# Fitting a minibinder to ADP-ribosylation/crystallin J1

How does a small protein cover a surface that is both oily and charged? This site on ADP-ribosylation/crystallin J1, from Pseudomonadota, mixes aromatic rings with acids, bases and a glycine-rich loop. Covering it displaces water, which favors nonpolar groups but leaves polar ones needing new partners.

The target sequence: MKLYRPTGQKELALVAQNGWTAWPPRLPDQPIFYPVMTFAYAEKIARDWNSVLPAPDNLGFVTKFEISEETAARYPVELAGGKDHAELWVPAEELDAFNAGIIGKIEVVARYKDGAFIDEA

The starting minibinder, 73 residues long: SKRFEKALKVFRKYARKAKKKLEKKGEFTMDDLIKAFFELNPELREKKIDKYYNSYDVYKYLIIVAYELLKNR

Co-folded model of the target and the binder:
Amino acid sequence: MKLYRPTGQKELALVAQNGWTAWPPRLPDQPIFYPVMTFAYAEKIARDWNSVLPAPDNLGFVTKFEISEETAARYPVELAGGKDHAELWVPAEELDAFNAGIIGKIEVVARYKDGAFIDEA
Amino acid sequence: SKRFEKALKVFRKYARKAKKKLEKKGEFTMDDLIKAFFELNPELREKKIDKYYNSYDVYKYLIIVAYELLKNR
């Protein structure tokens, strides 16, 4: 199953530190990890939320990664925000098991700054 | 969790205010509602969220409540 996650520079730095194979642990007040199912949904968040935060946090990234079918079967698709906002709700205590189900590496597939697409790699 | 439900309550309150403002202007989209929300509550966008390395959770709550409000339109 292909998944996306919109993120900022701080989280992306932690992903890079870990070798692009795992998402960092949730903070105590973050009970759920939210991967999303479409590029369009991830782009909307990365562009319109992450990239327009106050400097120096004004960068947004769309990442892509794949999970095993066994891992995917554990998490029903959540449509709380409607059919165009399909996502998974991974409880924070299950994130280590979810990360173990990631196939290959987490990839950056788009970058944004101040609401605009960035063409550099 | 209790914190998740409490956050949704707060976001519903602000989203209703934004919806009411937009209704005076005519038809609007979910994106218009989200934009109006942050125009009315700039502190939620401009606050330094030092305890989060990804503040996506704030935006996620807003998507949920915006969909709820537009679904019943």

All structures and outcomes here are computed, so a prediction rather than an experiment settles each comparison. Every mutant is made from and compared with the incumbent, the best design so far, and its edits carry forward only if it takes over.

## Phe4 to Leu, Ala36 to Lys, Lys48 to Tyr

Binder Phe4, in helix 1, rests on target Trp89, while positions 36 and 48 make no lasting contact. Say we make all three edits: gain, loss or no real change?

A predicted gain, and this mutant becomes the incumbent. Leu4 still meets Trp89, the other two stay out of contact, and binder Tyr61 gains a hydrogen bond to the backbone of target Asp29. The contacts single out no edit as the cause.

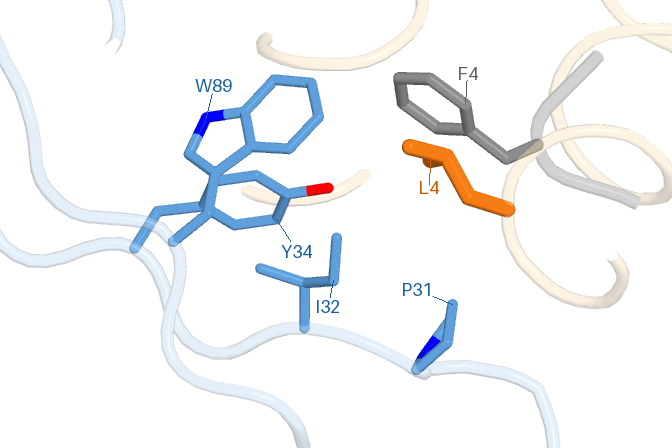
Phe4 to Leu near target Ile32 and Trp89, with the old side chain gray, the new one orange and target residues blue. These views use one predicted model apiece and draw its polar contacts as dashes; the discussion ignores those that don't recur across predictions.

## Asn54 to His, Ser55 to Val

In the binder's loop, Asn54 hydrogen-bonds to target Thr7, Glu11, Asn50 and the Pro6 backbone, and Ser55 to target Trp49. What would you expect from these edits?

Likely weaker binding, by the prediction. The mutant cannot be placed reliably, so its contacts are unknown. The bulkier side chains may disrupt this polar network.

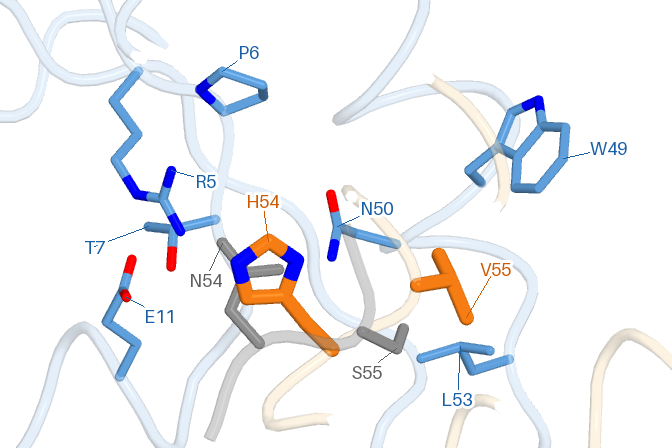
Asn54 to His and Ser55 to Val near target Thr7, Glu11 and Trp49.

## Tyr56 to Phe, Lys60 to Ile

On binder helix 4, Tyr56 lies against target Pro6, Tyr34, Val36 and Ile45 and hydrogen-bonds to Glu87. Binder Lys60 contacts target Tyr34 and Tyr41 and salt-bridges to Glu87. Is this mutant worth pursuing?

Yes, it is predicted to bind better and takes over. Phe56 touches target Arg5, Pro6, Tyr34, Ile45 and Trp49, while Ile60 rests on Tyr34 and Glu87. Nonpolar packing seems to suit this patch better than the polar bonds given up.

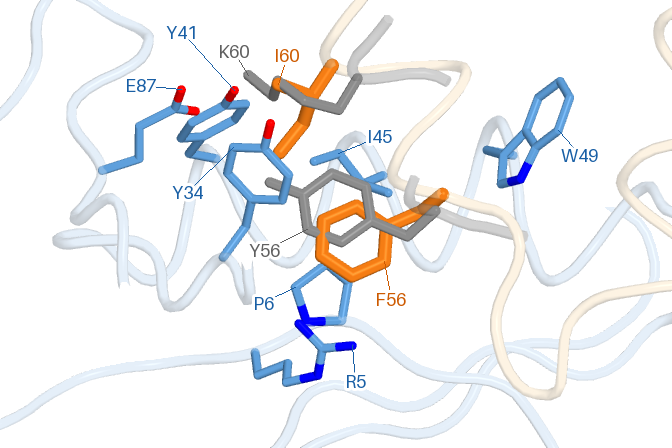
Tyr56 to Phe and Lys60 to Ile near target Tyr34, Ile45 and Glu87.

## Phe56 to Asp

Binder Phe56 fills that largely nonpolar pocket. With aspartate there, does the binder hold on more or less avidly?

Less avidly, the prediction suggests. Asp56 forms a salt bridge with target Arg5 but loses the ring's packing and approaches the like-charged target Glu11. The ion pair probably cannot repay those costs.

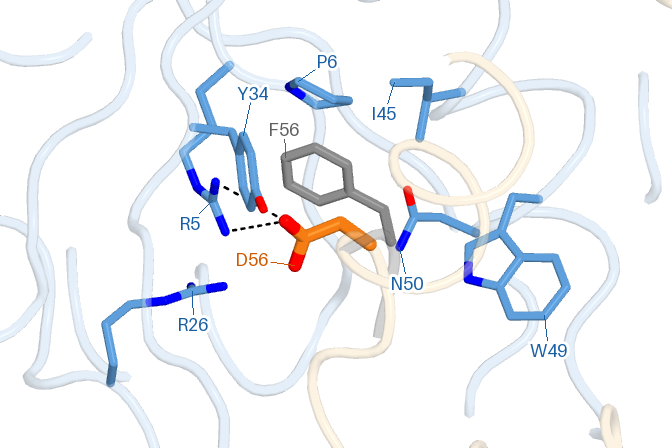
Phe56 to Asp near target Arg5, Tyr34 and Ile45.

## Met30 to Phe, Ile60 to Lys, Ile64 to Ala

Binder Met30, in helix 2, touches target His85, while binder Ile60 meets target Tyr34 and Glu87, and Ile64 meets target Ala80. Say we replace all three: gain, loss or no real change?

A large predicted loss. Lys60 recovers its salt bridge, but Phe30 and Ala64 lose steady contact, and binder Asp31 parts from target Lys44. Reduced packing may be the cause, though no edit is isolated.

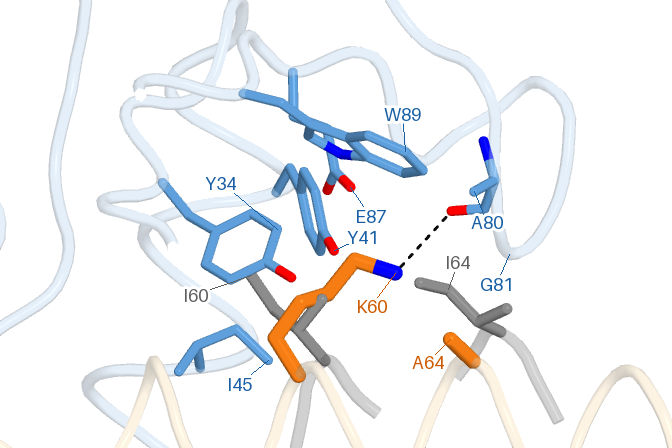
Ile60 to Lys and Ile64 to Ala near target Tyr34, Ala80 and Glu87.

## Asn54 to Thr

Binder Asn54 links target Pro6, Thr7, Glu11 and Asn50. What would you expect from threonine?

Weaker binding is predicted. Thr54 touches Glu11 and bonds to target Gln30, but the original hydrogen bonds vanish, as does one from binder Ser55 to target Trp49. The short, branched side chain apparently offers too little in exchange.

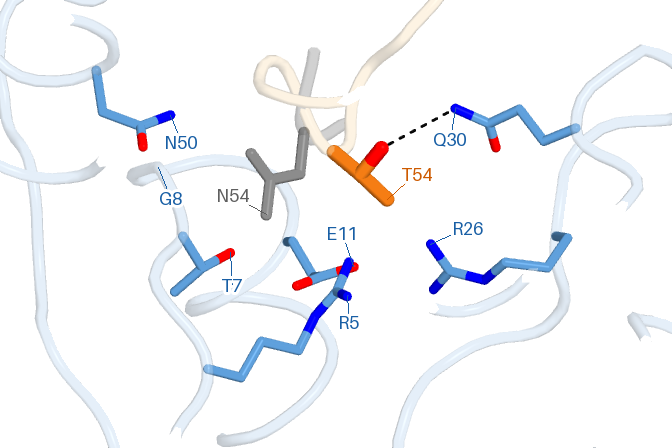
Asn54 to Thr near target Thr7, Glu11 and Gln30.

## Phe38 to Asp, Tyr61 to Phe

Binder Phe38, in helix 2, leans on target Trp49, and binder Tyr61 grazes target Pro31 and Tyr34. Is this pair worth pursuing?

No, predicted binding is far worse, and no reliable arrangement emerges. A charge against the tryptophan ring is a plausible culprit, but the lost tyrosine hydroxyl could also matter.

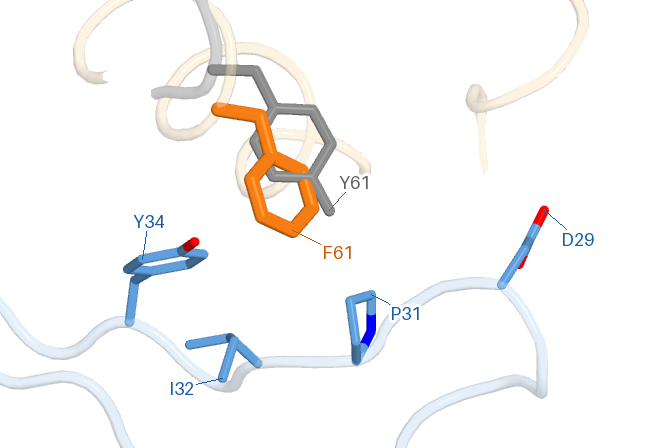
Tyr61 to Phe near target Asp29, Pro31 and Tyr34.

## Asn54 to Asp, Tyr59 to Leu, Tyr67 to Phe

Binder Asn54 holds its polar network. Along binder helix 4, Tyr59 covers target Ile45 and Trp49, and Tyr67 covers target Gly81 and Gly82. After these edits, is binding more or less avid?

Less avid, as modelled. Asp54 trades the network for a salt bridge to target Arg5, close to the acidic Glu11. Leu59 and Phe67 keep the same partners, perhaps less snugly, so the contacts leave the cause uncertain.

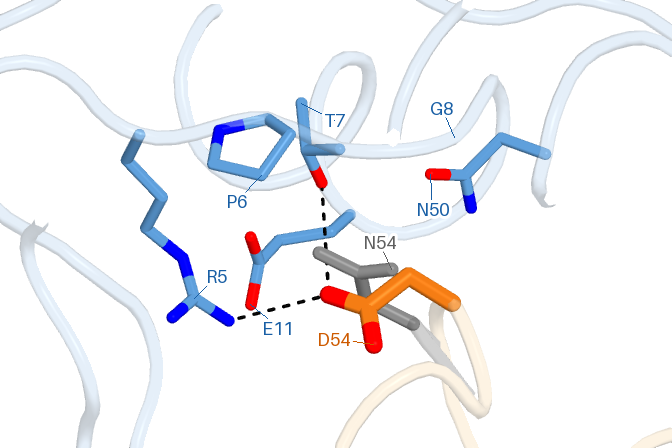
Asn54 to Asp near target Arg5, Thr7 and Glu11.

## Asn54 to Thr, Phe56 to Ile, Tyr67 to Gln

These binder residues occupy the target's polar network, nonpolar pocket and glycine loop, respectively. Say we change them together: gain, loss or no real change?

A computed loss. Thr54 only brushes target Gln30, Ile56 stays in the pocket without reaching target Arg5 or Trp49, and Gln67 leaves the glycines to bond with the backbone of target Ala80. Threonine was already unfavorable alone, and losing the rings may contribute.

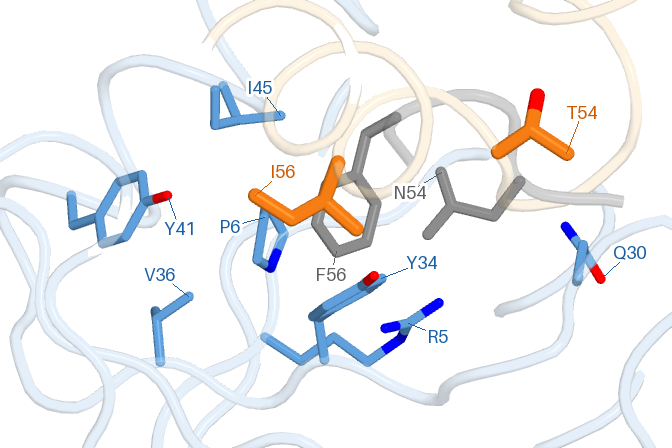
Phe56 to Ile and Asn54 to Thr near target Pro6, Gln30 and Tyr34.

## Leu4 to Met, Tyr67 to Asn

Binder Leu4 touches target Ile32 and Trp89, and Tyr67 lies over the target's glycines. What would you expect here?

Expect weaker binding, probably. Met4 keeps only Trp89, while Asn67 bonds to the backbone of target Ala80 and retains Gly81 but loses Gly82. Glycines leave backbone exposed, which a broad ring may cover better than a small amide.

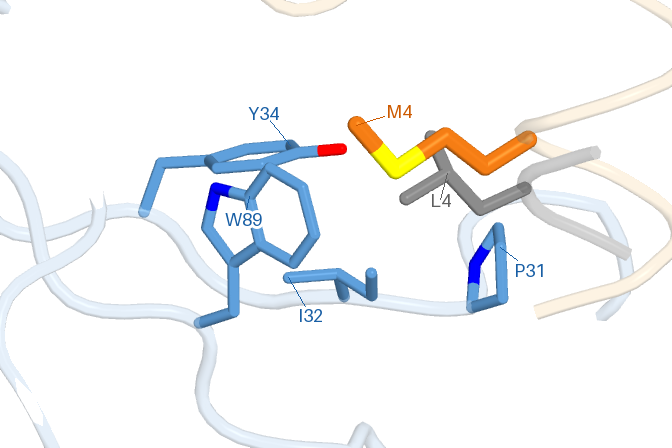
Leu4 to Met near target Ile32 and Trp89.

## Asn54 to Asp

Binder Asn54 still bonds to target Pro6, Thr7, Glu11 and Asn50. Is aspartate alone worth pursuing?

Not for binding, which is predicted to be about unchanged, so the incumbent stays. Salt bridges to target Arg5 and Arg26 seem to offset the lost bonds and the nearby Glu11 charge. This suggests that the earlier mutant carrying Asp54 suffered from its edits at 59 or 67.

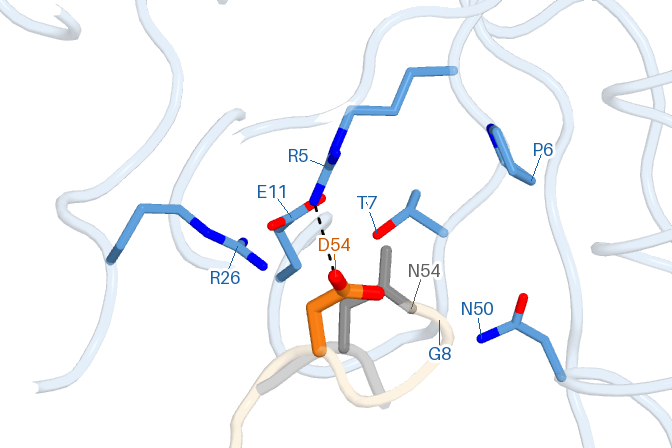
Asn54 to Asp near target Arg5, Glu11 and Arg26.

## Lys51 to His, Phe56 to Leu, Ile63 to His

In the binder, Lys51 pairs with target Asp29, Phe56 fills the pocket, and Ile63 touches target Tyr41, Gly81 and His85. Does the mutant bind more or less avidly?

Far less avidly, by the prediction. With no trustworthy placement, contacts cannot explain why. Weakening a salt bridge and two nonpolar contacts together may be too much.

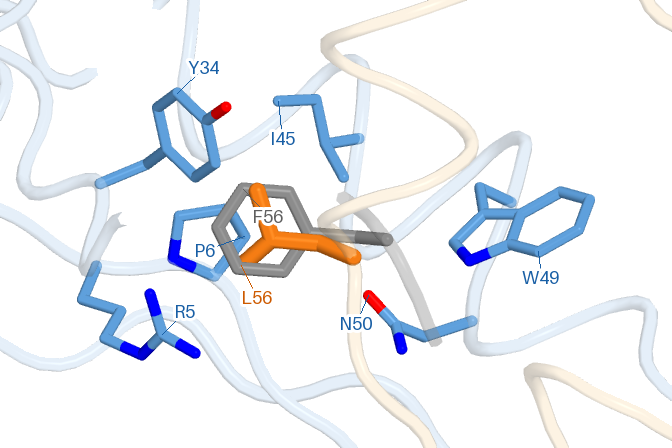
Phe56 to Leu near target Pro6, Tyr34 and Trp49.

## Arg45 to Ile, Tyr52 to His, Asn54 to Lys

Binder Arg45, in helix 3, bonds to the backbone of target Val52. In the binder's loop, Tyr52 meets target Leu27, Asp29 and Gln30, and Asn54 holds its network. Say we replace all three: gain, loss or no real change?

No real change is predicted, and the incumbent stays. Ile45 reaches target Trp49, His52 just grazes target Leu27, and Lys54 moves to target Leu53 and Asp57. New packing may balance the lost hydrogen bonds.

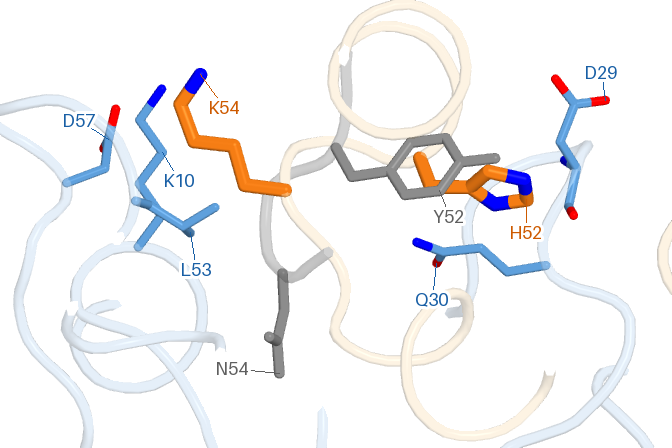
Asn54 to Lys and Tyr52 to His near target Asp29, Leu53 and Asp57, with the old binder laid onto the new pose.

## Leu62 to Met

Binder Leu62, in helix 4, has no persistent partner on the target. What would you expect from methionine?

Expect stronger binding, probably, and the edit carries forward. Met62 has no steady partner either, though binder Tyr53 now touches target Leu27. The contacts do not clearly explain the gain, which may reflect packing within the binder.

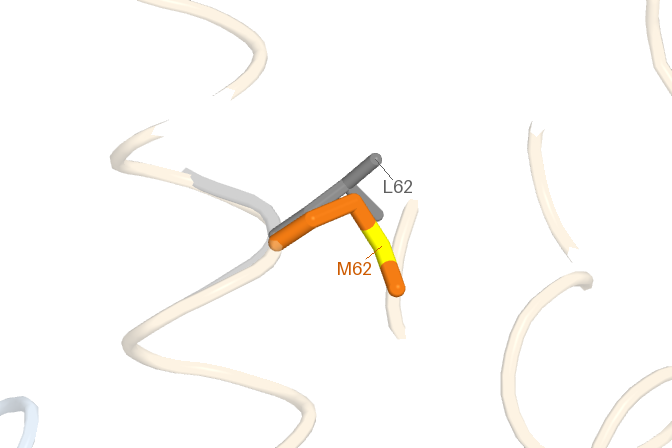
Leu62 to Met, with no target residue close enough to draw.

## Met30 to Leu, Phe38 to Val, Ile63 to Leu

In the binder, Met30 touches target His85, Phe38 target Trp49, and Ile63 target Tyr41 and His85. Is this combination worth pursuing?

No, it is predicted to bind worse. Leu30 skims target Gly81 and His85, Leu63 rests on both, and Val38 still reaches Trp49. Valine probably covers the tryptophan less fully than phenylalanine does.

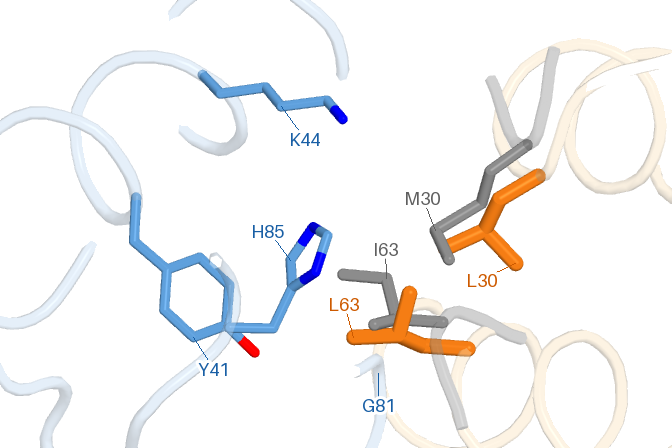
Ile63 to Leu and Met30 to Leu near target Tyr41, Gly81 and His85.

## Phe38 to Met, Tyr67 to Asn

Binder Phe38 sits against target Trp49, and Tyr67 against target Gly81 and Gly82. After both edits, is binding more or less avid?

Much less avid, as computed. Met38 keeps Trp49, but Asn67 trades the glycines for a backbone bond to target Ala80, and binder Ile63 loses target Tyr41. Both rings may supply broad contact that their replacements lack.

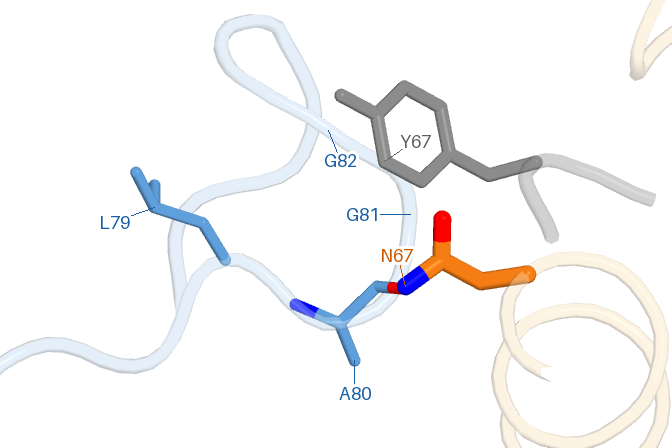
Tyr67 to Asn near target Ala80, Gly81 and Gly82.

## Met30 to Leu, Phe37 to Met, Ile63 to Leu

Binder Met30 and Ile63 share target His85, and Ile63 also meets target Tyr41. Binder Phe37, in helix 2, makes no lasting contact. Say we make these edits: gain, loss or no real change?

A predicted gain, making this the incumbent. The leucines again sit by target Gly81 and His85, Met37 stays out of contact, and binder Arg45 gains a salt bridge to target Asp57. The same leucines lost ground alongside Phe38 to Val, so keeping Phe38, adding Met37 or both probably make the difference.

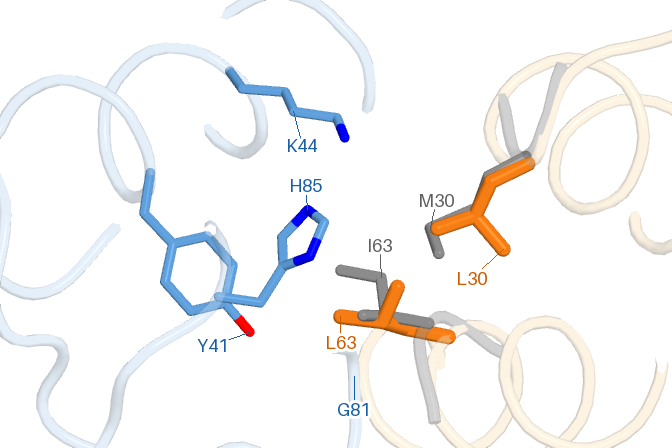
Ile63 to Leu and Met30 to Leu near target Tyr41, Gly81 and His85.

## What this target wants

The best design overall, predicted to bind far better than the start: SKRLEKALKVFRKYARKAKKKLEKKGEFTLDDLIKKMFELNPELREKYIDKYYNSFDVYIYMLIVAYELLKNR

It carries Phe4 to Leu, Met30 to Leu, Ala36 to Lys, Phe37 to Met, Lys48 to Tyr, Tyr56 to Phe, Lys60 to Ile, Leu62 to Met and Ile63 to Leu.

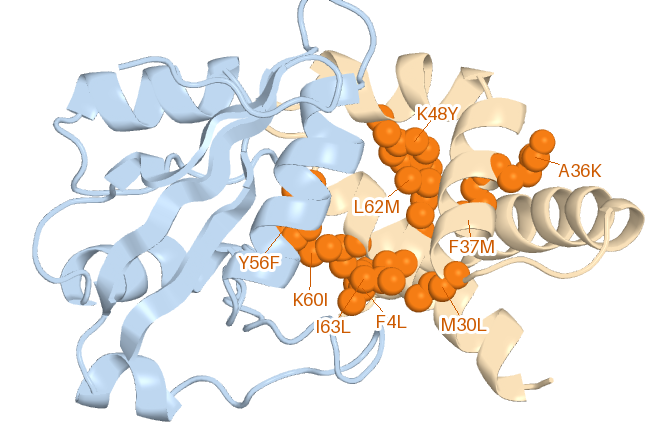
The final complex, with the target pale blue, the binder pale orange and side chains that differ from the start as orange spheres.

The predictions favor a largely nonpolar face on binder helix 4: Phe56 in the pocket of target Pro6, Tyr34 and Ile45, sizeable aliphatic side chains at 60, 63 and 64, and Tyr67 over the target's glycines. They also favor surrounding target Trp49 with binder Phe38 and Tyr59, joined in the final complex by Met62. Many of these preferences are inferred from grouped edits.

Polar contacts complete the interface, with binder Asp31, Arg45 and Lys51 paired to target Lys44, Asp57 and Asp29, respectively. Binder position 54 suits asparagine, with aspartate about equal and threonine worse. The predictions discourage putting an acid in the nonpolar pocket, and disfavor the mutants that give up a ring at 38, 56 or 67, even when a new hydrogen bond or salt bridge forms in return.